# Fitting a minibinder to a CobQ/CobB/MinD/ParA domain

How can a small protein grip a surface made mostly of loops, where aromatic rings, charged side chains and backbone groups lie close together? Covering nonpolar atoms is generally favorable, but polar groups taken out of water need new partners. This is the problem posed by the target, a bacterial CobQ/CobB/MinD/ParA nucleotide binding domain-containing protein. All structures and binding effects here are computed predictions, not laboratory measurements.

Target sequence: MKKITIVTGHYGTGKTNYSVNLALEAARTGEPVSIVDLDIVNPYFRTADFGRLFAEHGVTMITPDYANSNVDIPVLNFDLERIASDPGYLIVDVGGDDAGATALGRYAEAFSQYADCLDMLYVINCYRYLTKTPQEALTMMYEIEQASHMKHTGIVNNSNLGCETTVAHIESSLPFAQELARQADLPLLYTTYDDRLSPSGVGLHPVHVHVRPIWD

Starting binder, 92 residues: MRLVSRASFRIKGKLTAVIELYDNGELEIFVPKPSDLLEEMIEVAEKAFEYAKKNVKEGEEEIYYLEGPNARYEVISIKRDGISYNKIIKLN

A model of the two together, with the target as the first chain:
């Protein structure tokens, strides 16, 4: 795991749940972990639910500061030089729309200085109708890159149907993810699965569902 | 964007679509495989979303029926923390 991980993807791909899982995984190392909710329109981490979850696992939640005069664009309070030089991890969960990518772009110069210790991961869901082909998902990836002035370093296959997901759905997602990775010329890091499931094979990565509707 | 409502469709016992409504009015649509019934499912989902908004109270479960263009649908709706969840089953 790189010291800095930027997580992108459209709403509905499960990118925020993936970001939470990544932060909790990093916290198991015992090193300091910070997670940032860079979603100008729809911040997820403000609730007491996530505050307690992160505190219990030693994850520091960095919240946007709207107290400055620029109330439409949050000010992020993190120190990239310290994070890059000291033990610890930073996870940046980017909002799943053009506004989130644009907000990320305000930090592109700062992040460019830490490319050696930074991953920018594109989270996909092949069952999402508006990106039902690898080419549609790729087009969206490039739109994020254009708005953020940054380039992705890898792809995470988080294809799912929420609580309706079966092992067969996970297995059926692999051709899509492999073809997208090939077209993007990027590594496919792994395929995630809800840890209630028991798929077999290589390149699988368990996730726990923390970010979901209450009905379960 | 915040999730307002979710619909999951089963046709002949198979999950056929998941349709989500967000607070900006946008829909997100998920299909395990292509379906000729997608437009019909969207129409029925929007009816279920509106019904649940008006009629299903927080913490309650309601079972009711909706007419689609070509079929009747059974809907099981529950509302939790202001989000409605609708399981929709095509009857014919």
């Amino acid at each position: 795991m790189k010291k800095i991980t930027i997580v992108t993807g459209h709403y509905g791909t499960g990118k925020t749940n993936y970001s939470v899982n990544l932060a909790l995984e990093a916290a198991r190392t015992g090193e300091p972990v910070s997670i940032v909710d860079l979603d100008i329109v729809n911040p997820y981490f403000r609730t007491a639910d996530f505050g307690r979850l992160f505190a219990e696992h030693g994850v520091t939640m960095i919240t946007p500061d709207y107290a400055n005069s620029n109330v439409d664009i949050p000010v992020l309070n993190f120190d990239l030089e310290r994070i890059a030089s000291d033990p610890g991890y930073l996870i940046v969960d980017v909002g799943g729309d053009d506004a989130g990518a644009t907000a990320l772009g305000r930090y592109a110069e700062a992040f460019s200085q830490y490319a050696d210790c930074l991953d920018m991961l594109y989270v996909i869901n092949c069952y999402r109708y508006l990106t039902k082909t690898p080419q549609e998902a790729l087009t969206m990836m490039y739109e994020i890159e254009q708005a953020s002035h940054m380039k992705h370093t890898g792809i995470v296959n988080n294809s799912n149907l929420g609580c309706e997901t079966t092992v067969a759905h996970i297995e059926s997602s692999l051709p899509f993810a492999q073809e997208l990775a090939r077209q993007a010329d990027l590594p496919l890091l792994y395929t995630t699965y809800d840890d209630r499931l028991s798929p077999s094979g290589v390149g699988l990565h368990p996730v726990h569902v923390h970010v979901r509707p209450i009905w379960d | 964007m915040r999730l307002v409502s979710r619909a999951s469709f089963r046709i002949k016992g198979k999950l056929t679509a998941v349709i989500e409504l967000y607070d900006n009015g946008e829909l997100e649509i998920f299909v395990p495989k292509p379906s000729d019934l997608l437009e019909e499912m969207i129409e029925v989902a929007e009816k279920a979303f509106e019904y649940a908004k008006k009629n299903v109270k927080e913490g309650e479960e309601e079972i009711y029926y909706l007419e689609g263009p070509n079929a009747r649908y059974e809907v099981i709706s529950i509302k939790r923390d202001g989000i409605s969840y609708n399981k929709i089953i095509k009857l014919n």

Each mutant is made from, and compared with, the incumbent, meaning the best design so far. Residues belong to the binder unless identified as the target's.

## p.Arg10Trp + p.Tyr22Phe + p.Arg80Gln

Arg10 in strand 1 forms a salt bridge with target Glu164, Tyr22 in strand 2 has no stable target contact, and Arg80 in strand 5 grazes target Ile214. What follows when they become tryptophan, phenylalanine and glutamine?

Prediction: The mutant is far superior by the score and becomes the incumbent. Trp10 lies against target Glu164, which gains a salt bridge from Arg6, while contacts at positions 22 and 80 are unchanged. Adding a broad ring while preserving charge pairing may help, but no single mutation can be credited.

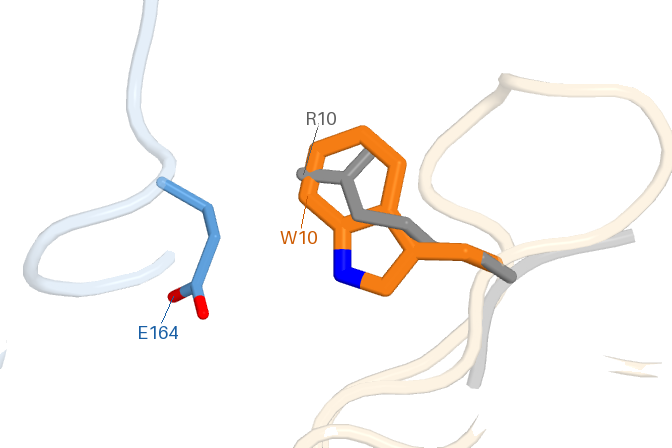
Mutation p.Arg10Trp beside target Glu164, with the old side chain in gray, the new one in orange and the target in blue. These views use one predicted model apiece and draw its polar contacts as dashes; the text goes by what most predictions agree on, which may be fewer bonds.

## p.Ile11Val

Ile11 in strand 1 makes no persistent contact with the target. Does shortening it to valine matter?

Prediction: The mutation is predicted to be tolerated, with no real change, and the incumbent stays. Val11 also lacks a target partner and probably suits the strand equally well, since both residues are beta-branched.

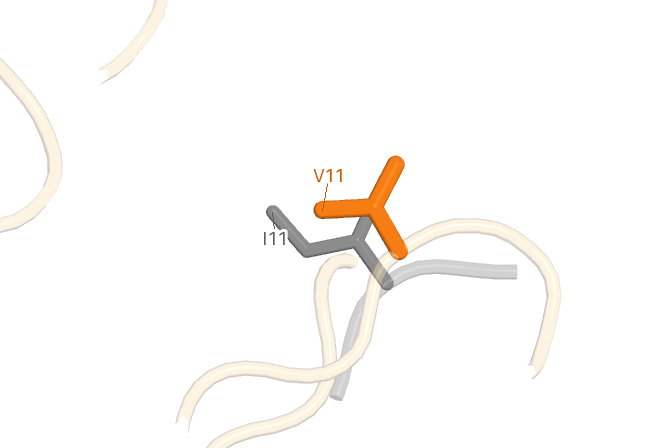
Mutation p.Ile11Val, with no target residue near enough to draw.

## p.Phe30Gln

Phe30 in strand 3 nestles among target Gly12, Asn125, Tyr127 and Arg128. How does a flexible amide compare with its ring?

Prediction: There is a large predicted loss, and Phe30 is kept. The mutant cannot be placed reliably on the target, so its contacts are unknown. Glutamine presumably lacks the broad nonpolar face that fits among these loops.

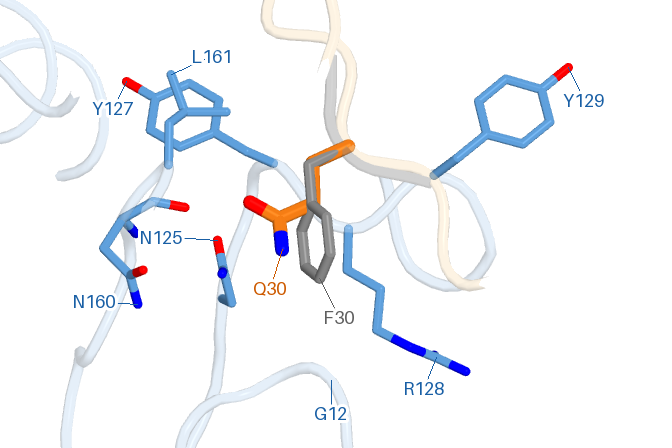
Mutation p.Phe30Gln overlaid on the incumbent's pose, near target Gly12, Asn125, Tyr127 and Arg128.

## p.Leu15Lys + p.Phe30His + p.Val31Met

Leu15 in strand 2 touches target Leu161 and Glu164, Phe30 occupies the niche just described, and loop residue Val31 shares a backbone hydrogen bond with target Tyr127. What do lysine, histidine and methionine do here?

Prediction: Together they are predicted to be severely damaging and are discarded. No trustworthy bound arrangement emerges. A charge beside target Leu161 or a smaller, more polar ring at position 30 could be responsible, but the three effects cannot be separated.

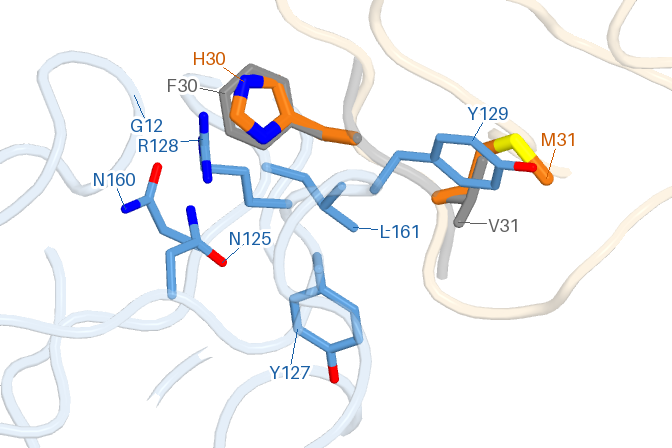
Mutations p.Phe30His + p.Val31Met overlaid on the incumbent's pose, near target Asn125, Tyr127, Arg128 and Leu161.

## p.Leu3Val + p.Ser8Gln + p.Lys87Gly

Loop residue Leu3 has no regular target partner, Ser8 in strand 1 hydrogen-bonds to target Glu164, and Lys87 in strand 6 brushes target Trp215. How does the binder fare with valine, glutamine and glycine instead?

Prediction: This mutant is far inferior by the score and is dropped. Its position on the target is uncertain. Glutamine may be too long to reproduce serine's hydrogen bond, and glycine may loosen its strand, though neither is tested alone.

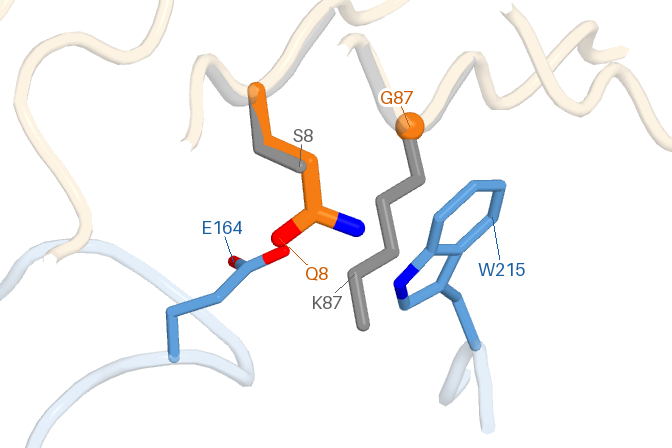
Mutations p.Ser8Gln + p.Lys87Gly overlaid on the incumbent's pose, with target Glu164 and Trp215.

## p.Lys14Glu

Lys14 in strand 2 has no lasting contact with the target. What does reversing its charge do?

Prediction: The reversal brings a predicted gain, and Glu14 is carried forward. It has no lasting target contact either, so direct contacts do not explain the result. Altered charge balance is one possibility.

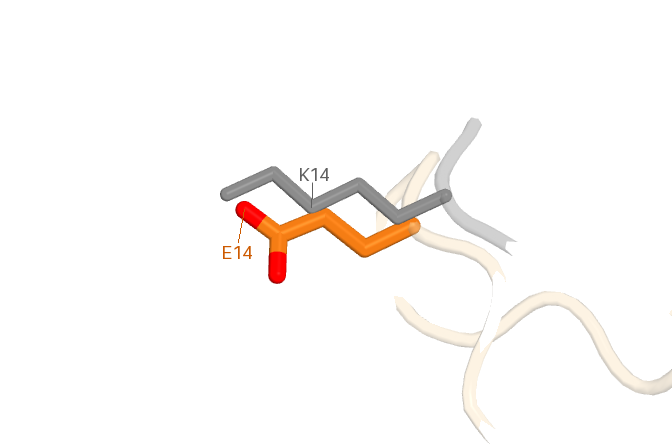
Mutation p.Lys14Glu, with no target residue within drawing distance.

## p.Met1Gly

Met1, in the terminal loop, rests against target Tyr11 and Asn42. What happens without its side chain?

Prediction: The mutant is about level by the score, so the incumbent remains. Gly1 only skims target Asn42, which suggests that methionine's packing contributes little in this design.

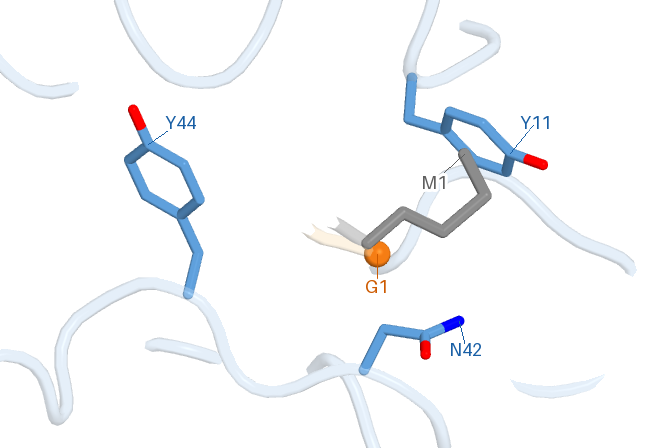
Mutation p.Met1Gly with target Tyr11, Asn42 and Tyr44.

## p.Arg2Glu + p.Pro32Val + p.Glu62Leu

In the binder's loops, Arg2 grazes target Pro43 and Tyr44, and Pro32 lies against target Tyr127 and Leu161. Glu62 in strand 4 has no stable target partner. What is the effect of glutamate, valine and leucine, respectively?

Prediction: The combination is predicted to be damaging and is not kept. Glu2 brushes target Thr47, Val32 retains only target Leu161, and Phe30 loses its contact with target Asn125. Branched valine might disturb the seating of the nearby ring, although the other mutations may contribute.

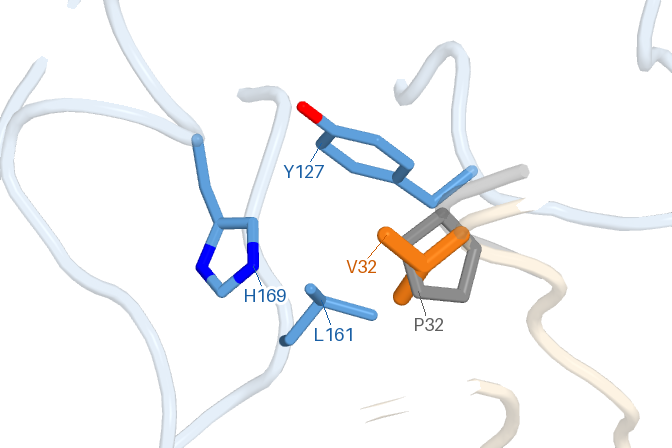
Mutation p.Pro32Val with target Tyr127, Leu161 and His169.

## p.Glu28Asn

Glu28 in strand 3 touches target Gly12 and forms a salt bridge with target Arg128. How does a shorter, neutral amide compare?

Prediction: Asparagine is inferior by the score, and Glu28 stays. Asn28 hydrogen-bonds to target Arg128, but the charge pairing and the contact with target Gly12 disappear. Glutamate's charge, reach or both appear useful.

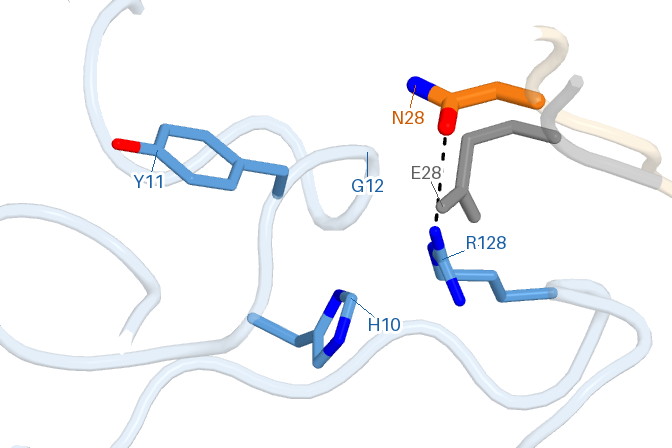
Mutation p.Glu28Asn with target His10, Tyr11, Gly12 and Arg128.

## p.Arg2Ala

Loop residue Arg2 makes only glancing contact with target Pro43 and Tyr44. What if it is trimmed to alanine?

Prediction: There is no clear predicted gain or loss, and the incumbent holds. Ala2 has no stable target contact. Elsewhere, target Tyr11 gains packing from Phe22 and Glu28 and a hydrogen bond from Glu26. The arginine seems dispensable here, and added contacts need not mean improvement.

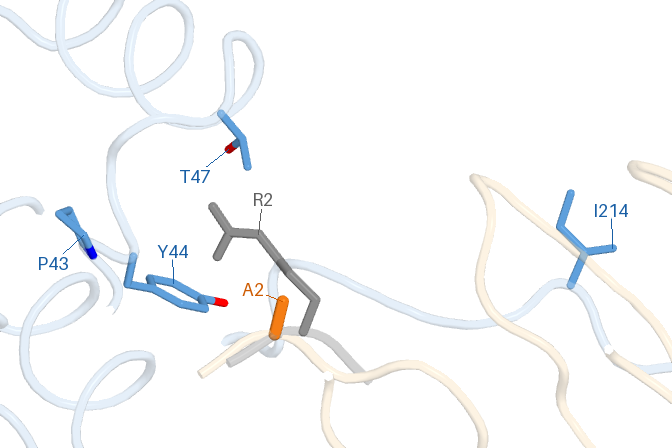
Mutation p.Arg2Ala with target Pro43, Tyr44, Thr47 and Ile214.

## p.Arg2Glu + p.Pro32Val + p.Gln80Arg

Arg2 skims target Pro43 and Tyr44, Pro32 meets target Tyr127 and Leu161, and Gln80 currently has no steady partner on the target. What happens when Glu2 and Val32 accompany a return to Arg80?

Prediction: The result is a predicted loss, leaving the incumbent in place. Arg80 rests on target Trp215, Glu2 grazes target Thr47, and Val32 touches only target Leu161. Phe30 again parts from target Asn125. The repetition casts suspicion on p.Arg2Glu + p.Pro32Val without distinguishing between them.

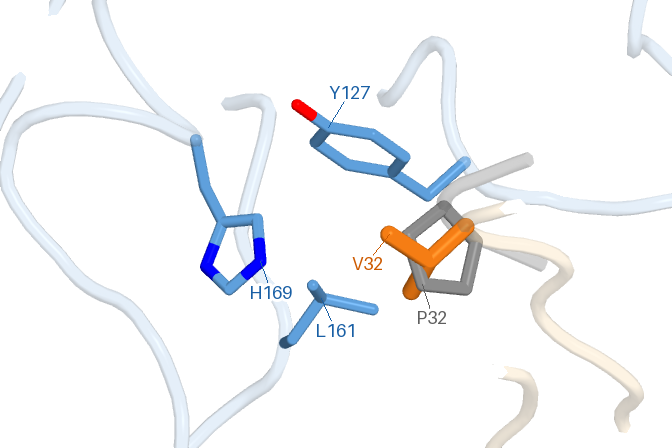
Mutation p.Pro32Val in this combination, near target Tyr127, Leu161 and His169.

## p.Phe30Ile

The Phe30 ring contacts target Gly12, Asn125, Tyr127 and Arg128. How does a branched aliphatic side chain perform there?

Prediction: Isoleucine is predicted to be highly damaging and is rejected. Ile30 touches target Tyr127 and Leu161 but misses the ring's other partners. Taken with the glutamine result, this suggests that the niche needs size and flatness as well as hydrophobicity.

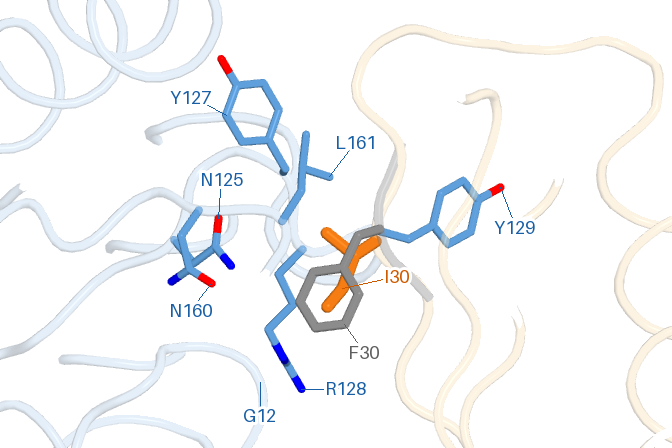
Mutation p.Phe30Ile with target Gly12, Asn125, Tyr127, Arg128 and Leu161.

## p.Glu61Lys

Glu61 in strand 4 makes no persistent target contact. What comes of exchanging its carboxylate for lysine's longer, positive side chain?

Prediction: The exchange is predicted to be advantageous, giving a new incumbent. Lys61 hydrogen-bonds to the backbone of target Trp215, plausibly because its amine can donate to a carbonyl as a carboxylate cannot. Other changes may also help: Met1 gains a backbone hydrogen bond to target Asp39 and contact with target Val41, while Phe22 meets target Tyr11.

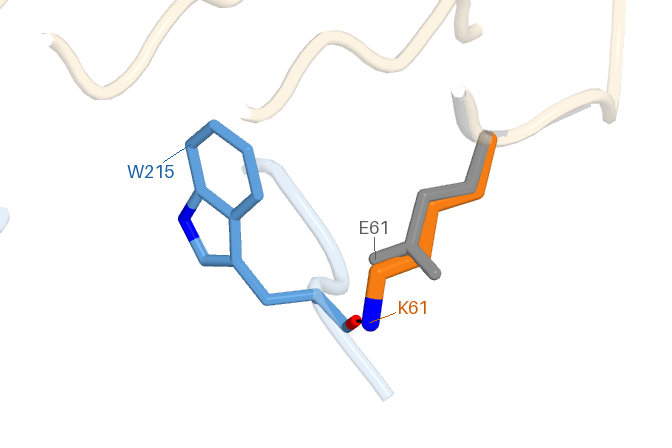
Mutation p.Glu61Lys beside target Trp215, with the earlier binder overlaid on the mutant's pose.

## p.Gln80Arg

Gln80 in strand 5 now hydrogen-bonds to the backbone of target Arg212 and Ile214 and lies against target Pro213. How does arginine fare as the only mutation?

Prediction: By the score it is inferior, so Gln80 remains. Arg80 merely brushes target Pro213 and Ile214. In addition, Arg2 loses its packing with target Tyr44, as does Ile78 with target Pro213. In this arrangement, a compact amide that both donates and accepts hydrogen bonds probably matches the backbone better.

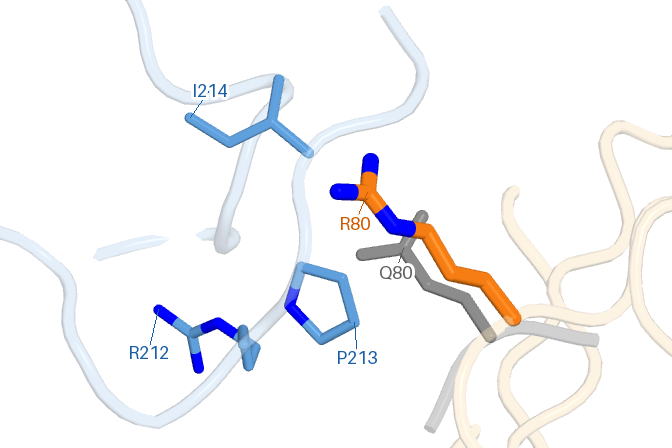
Mutation p.Gln80Arg with target Arg212, Pro213 and Ile214.

## p.Leu38Met

Leu38 in helix 1 leans on target Tyr129. Does unbranched methionine make a difference?

Prediction: The two are roughly equal by the score, and Leu38 is retained. Met38 keeps the contact, and Arg2 gains one with target Arg46. Either nonpolar side chain seems able to cover the tyrosine.

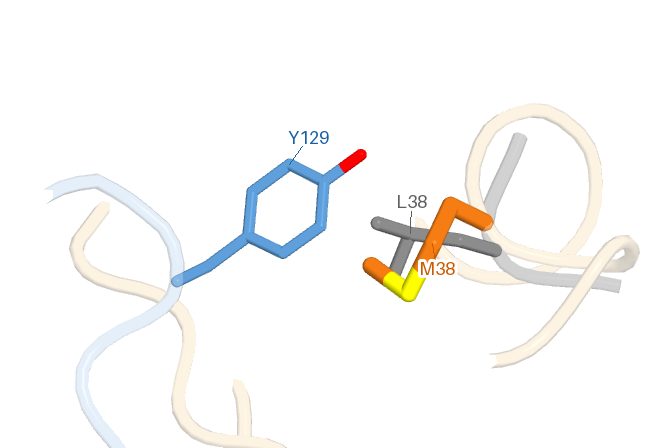
Mutation p.Leu38Met with target Tyr129.

## p.Phe22Tyr + p.Pro32Ala + p.Glu67Asp

Phe22 now touches target Tyr11 and Gly12, Pro32 contacts target Tyr127 and Leu161, and Glu67 in strand 4 lacks a stable target partner. What do tyrosine, alanine and aspartate change?

Prediction: The set is predicted to be tolerated, without benefit, and is not adopted. Tyr22 keeps target Tyr11, Ala32 keeps target Leu161, Asp67 finds no partner, and Val31 gains contact with target Tyr129. Alanine gives up target Tyr127 just as valine does, so that lost contact alone is unlikely to explain the Val32 mutants.

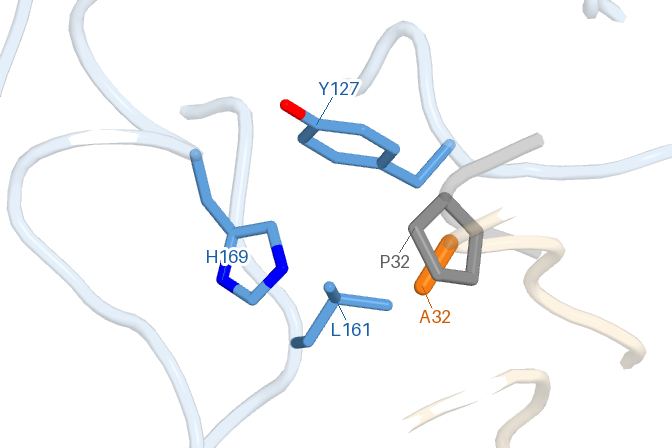
Mutation p.Pro32Ala with target Tyr127, Leu161 and His169.

## p.Ile78Trp

Ile78 in strand 5 sits against target Pro213 and Trp215. What does a much larger aromatic side chain do on this patch?

Prediction: It produces a predicted loss, and Ile78 stays. Trp78 makes no stable target contact. Met1 also loses its links to target Asp39 and Val41, and Arg2 its packing with target Tyr44. The indole may fit poorly and shift the binder.

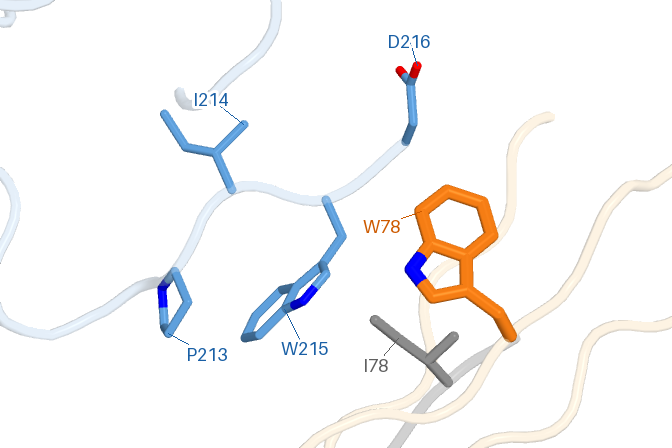
Mutation p.Ile78Trp with target Pro213, Ile214, Trp215 and Asp216.

## p.Phe22Tyr

Phe22 in strand 2 lies against target Tyr11 and Gly12. What does adding a hydroxyl do on its own?

Prediction: The mutation is predicted to be about neutral, and the incumbent stands. Tyr22 contacts target Tyr11 but no longer target Gly12, suggesting that either ring serves.

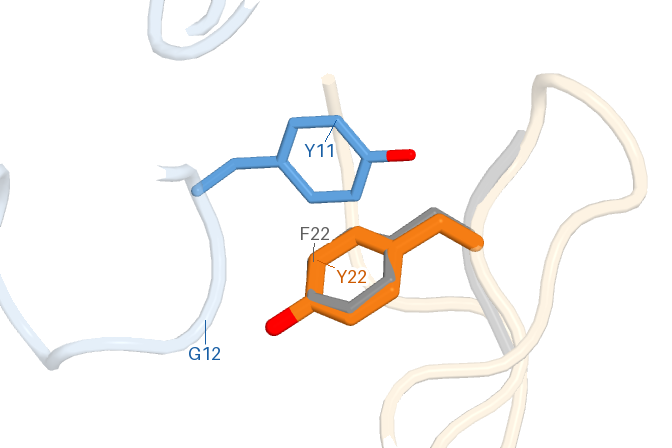
Mutation p.Phe22Tyr with target Tyr11 and Gly12.

## p.Arg10Trp + p.Lys14Glu + p.Tyr22Phe + p.Glu61Lys + p.Arg80Gln

The best design overall carries these five mutations. It is far superior to the start by the score, and its interface is predicted with confidence.

Final sequence: MRLVSRASFWIKGELTAVIELFDNGELEIFVPKPSDLLEEMIEVAEKAFEYAKKNVKEGEKEIYYLEGPNARYEVISIKQDGISYNKIIKLN

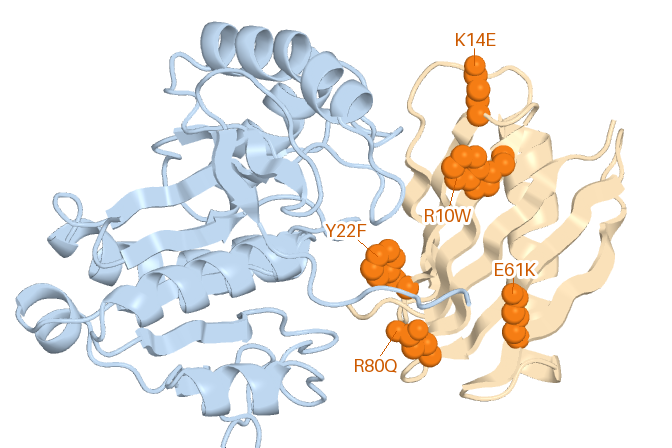
The final complex, with the target in pale blue, the binder in pale orange and side chains that differ from the start as orange spheres.

## What this target asks of a binder

The predictions favor an interface built around strand 3. Ile29 and Val31 pair their backbones with target Tyr129 and Tyr127, Phe30 supplies a flat nonpolar ring, and Glu28 offers a negative charge to target Arg128. Nearby, leucine or methionine at position 38 covers target Tyr129.

Around target Leu161 and Glu164, the favored design combines packing from Leu15 and Trp10 with polar bonds from Arg6 and Ser8, although none is tested individually. Along target Arg212 to Trp215, it uses isoleucine at position 78 and Tyr85 for packing, with Gln80 and Lys61 bonding to the backbone. Glu14 is also favored, for no reason evident in the contacts, while positions 1, 2, 11 and 22 allow some variation.

The predictions argue most strongly against glutamine or isoleucine at position 30, and also against Asn28, Trp78 and, in the final setting, Arg80. Lys15, His30, Met31, Gln8, Gly87 and the pairing of Glu2 with Val32 warrant caution, but their predicted losses come only from combined mutations.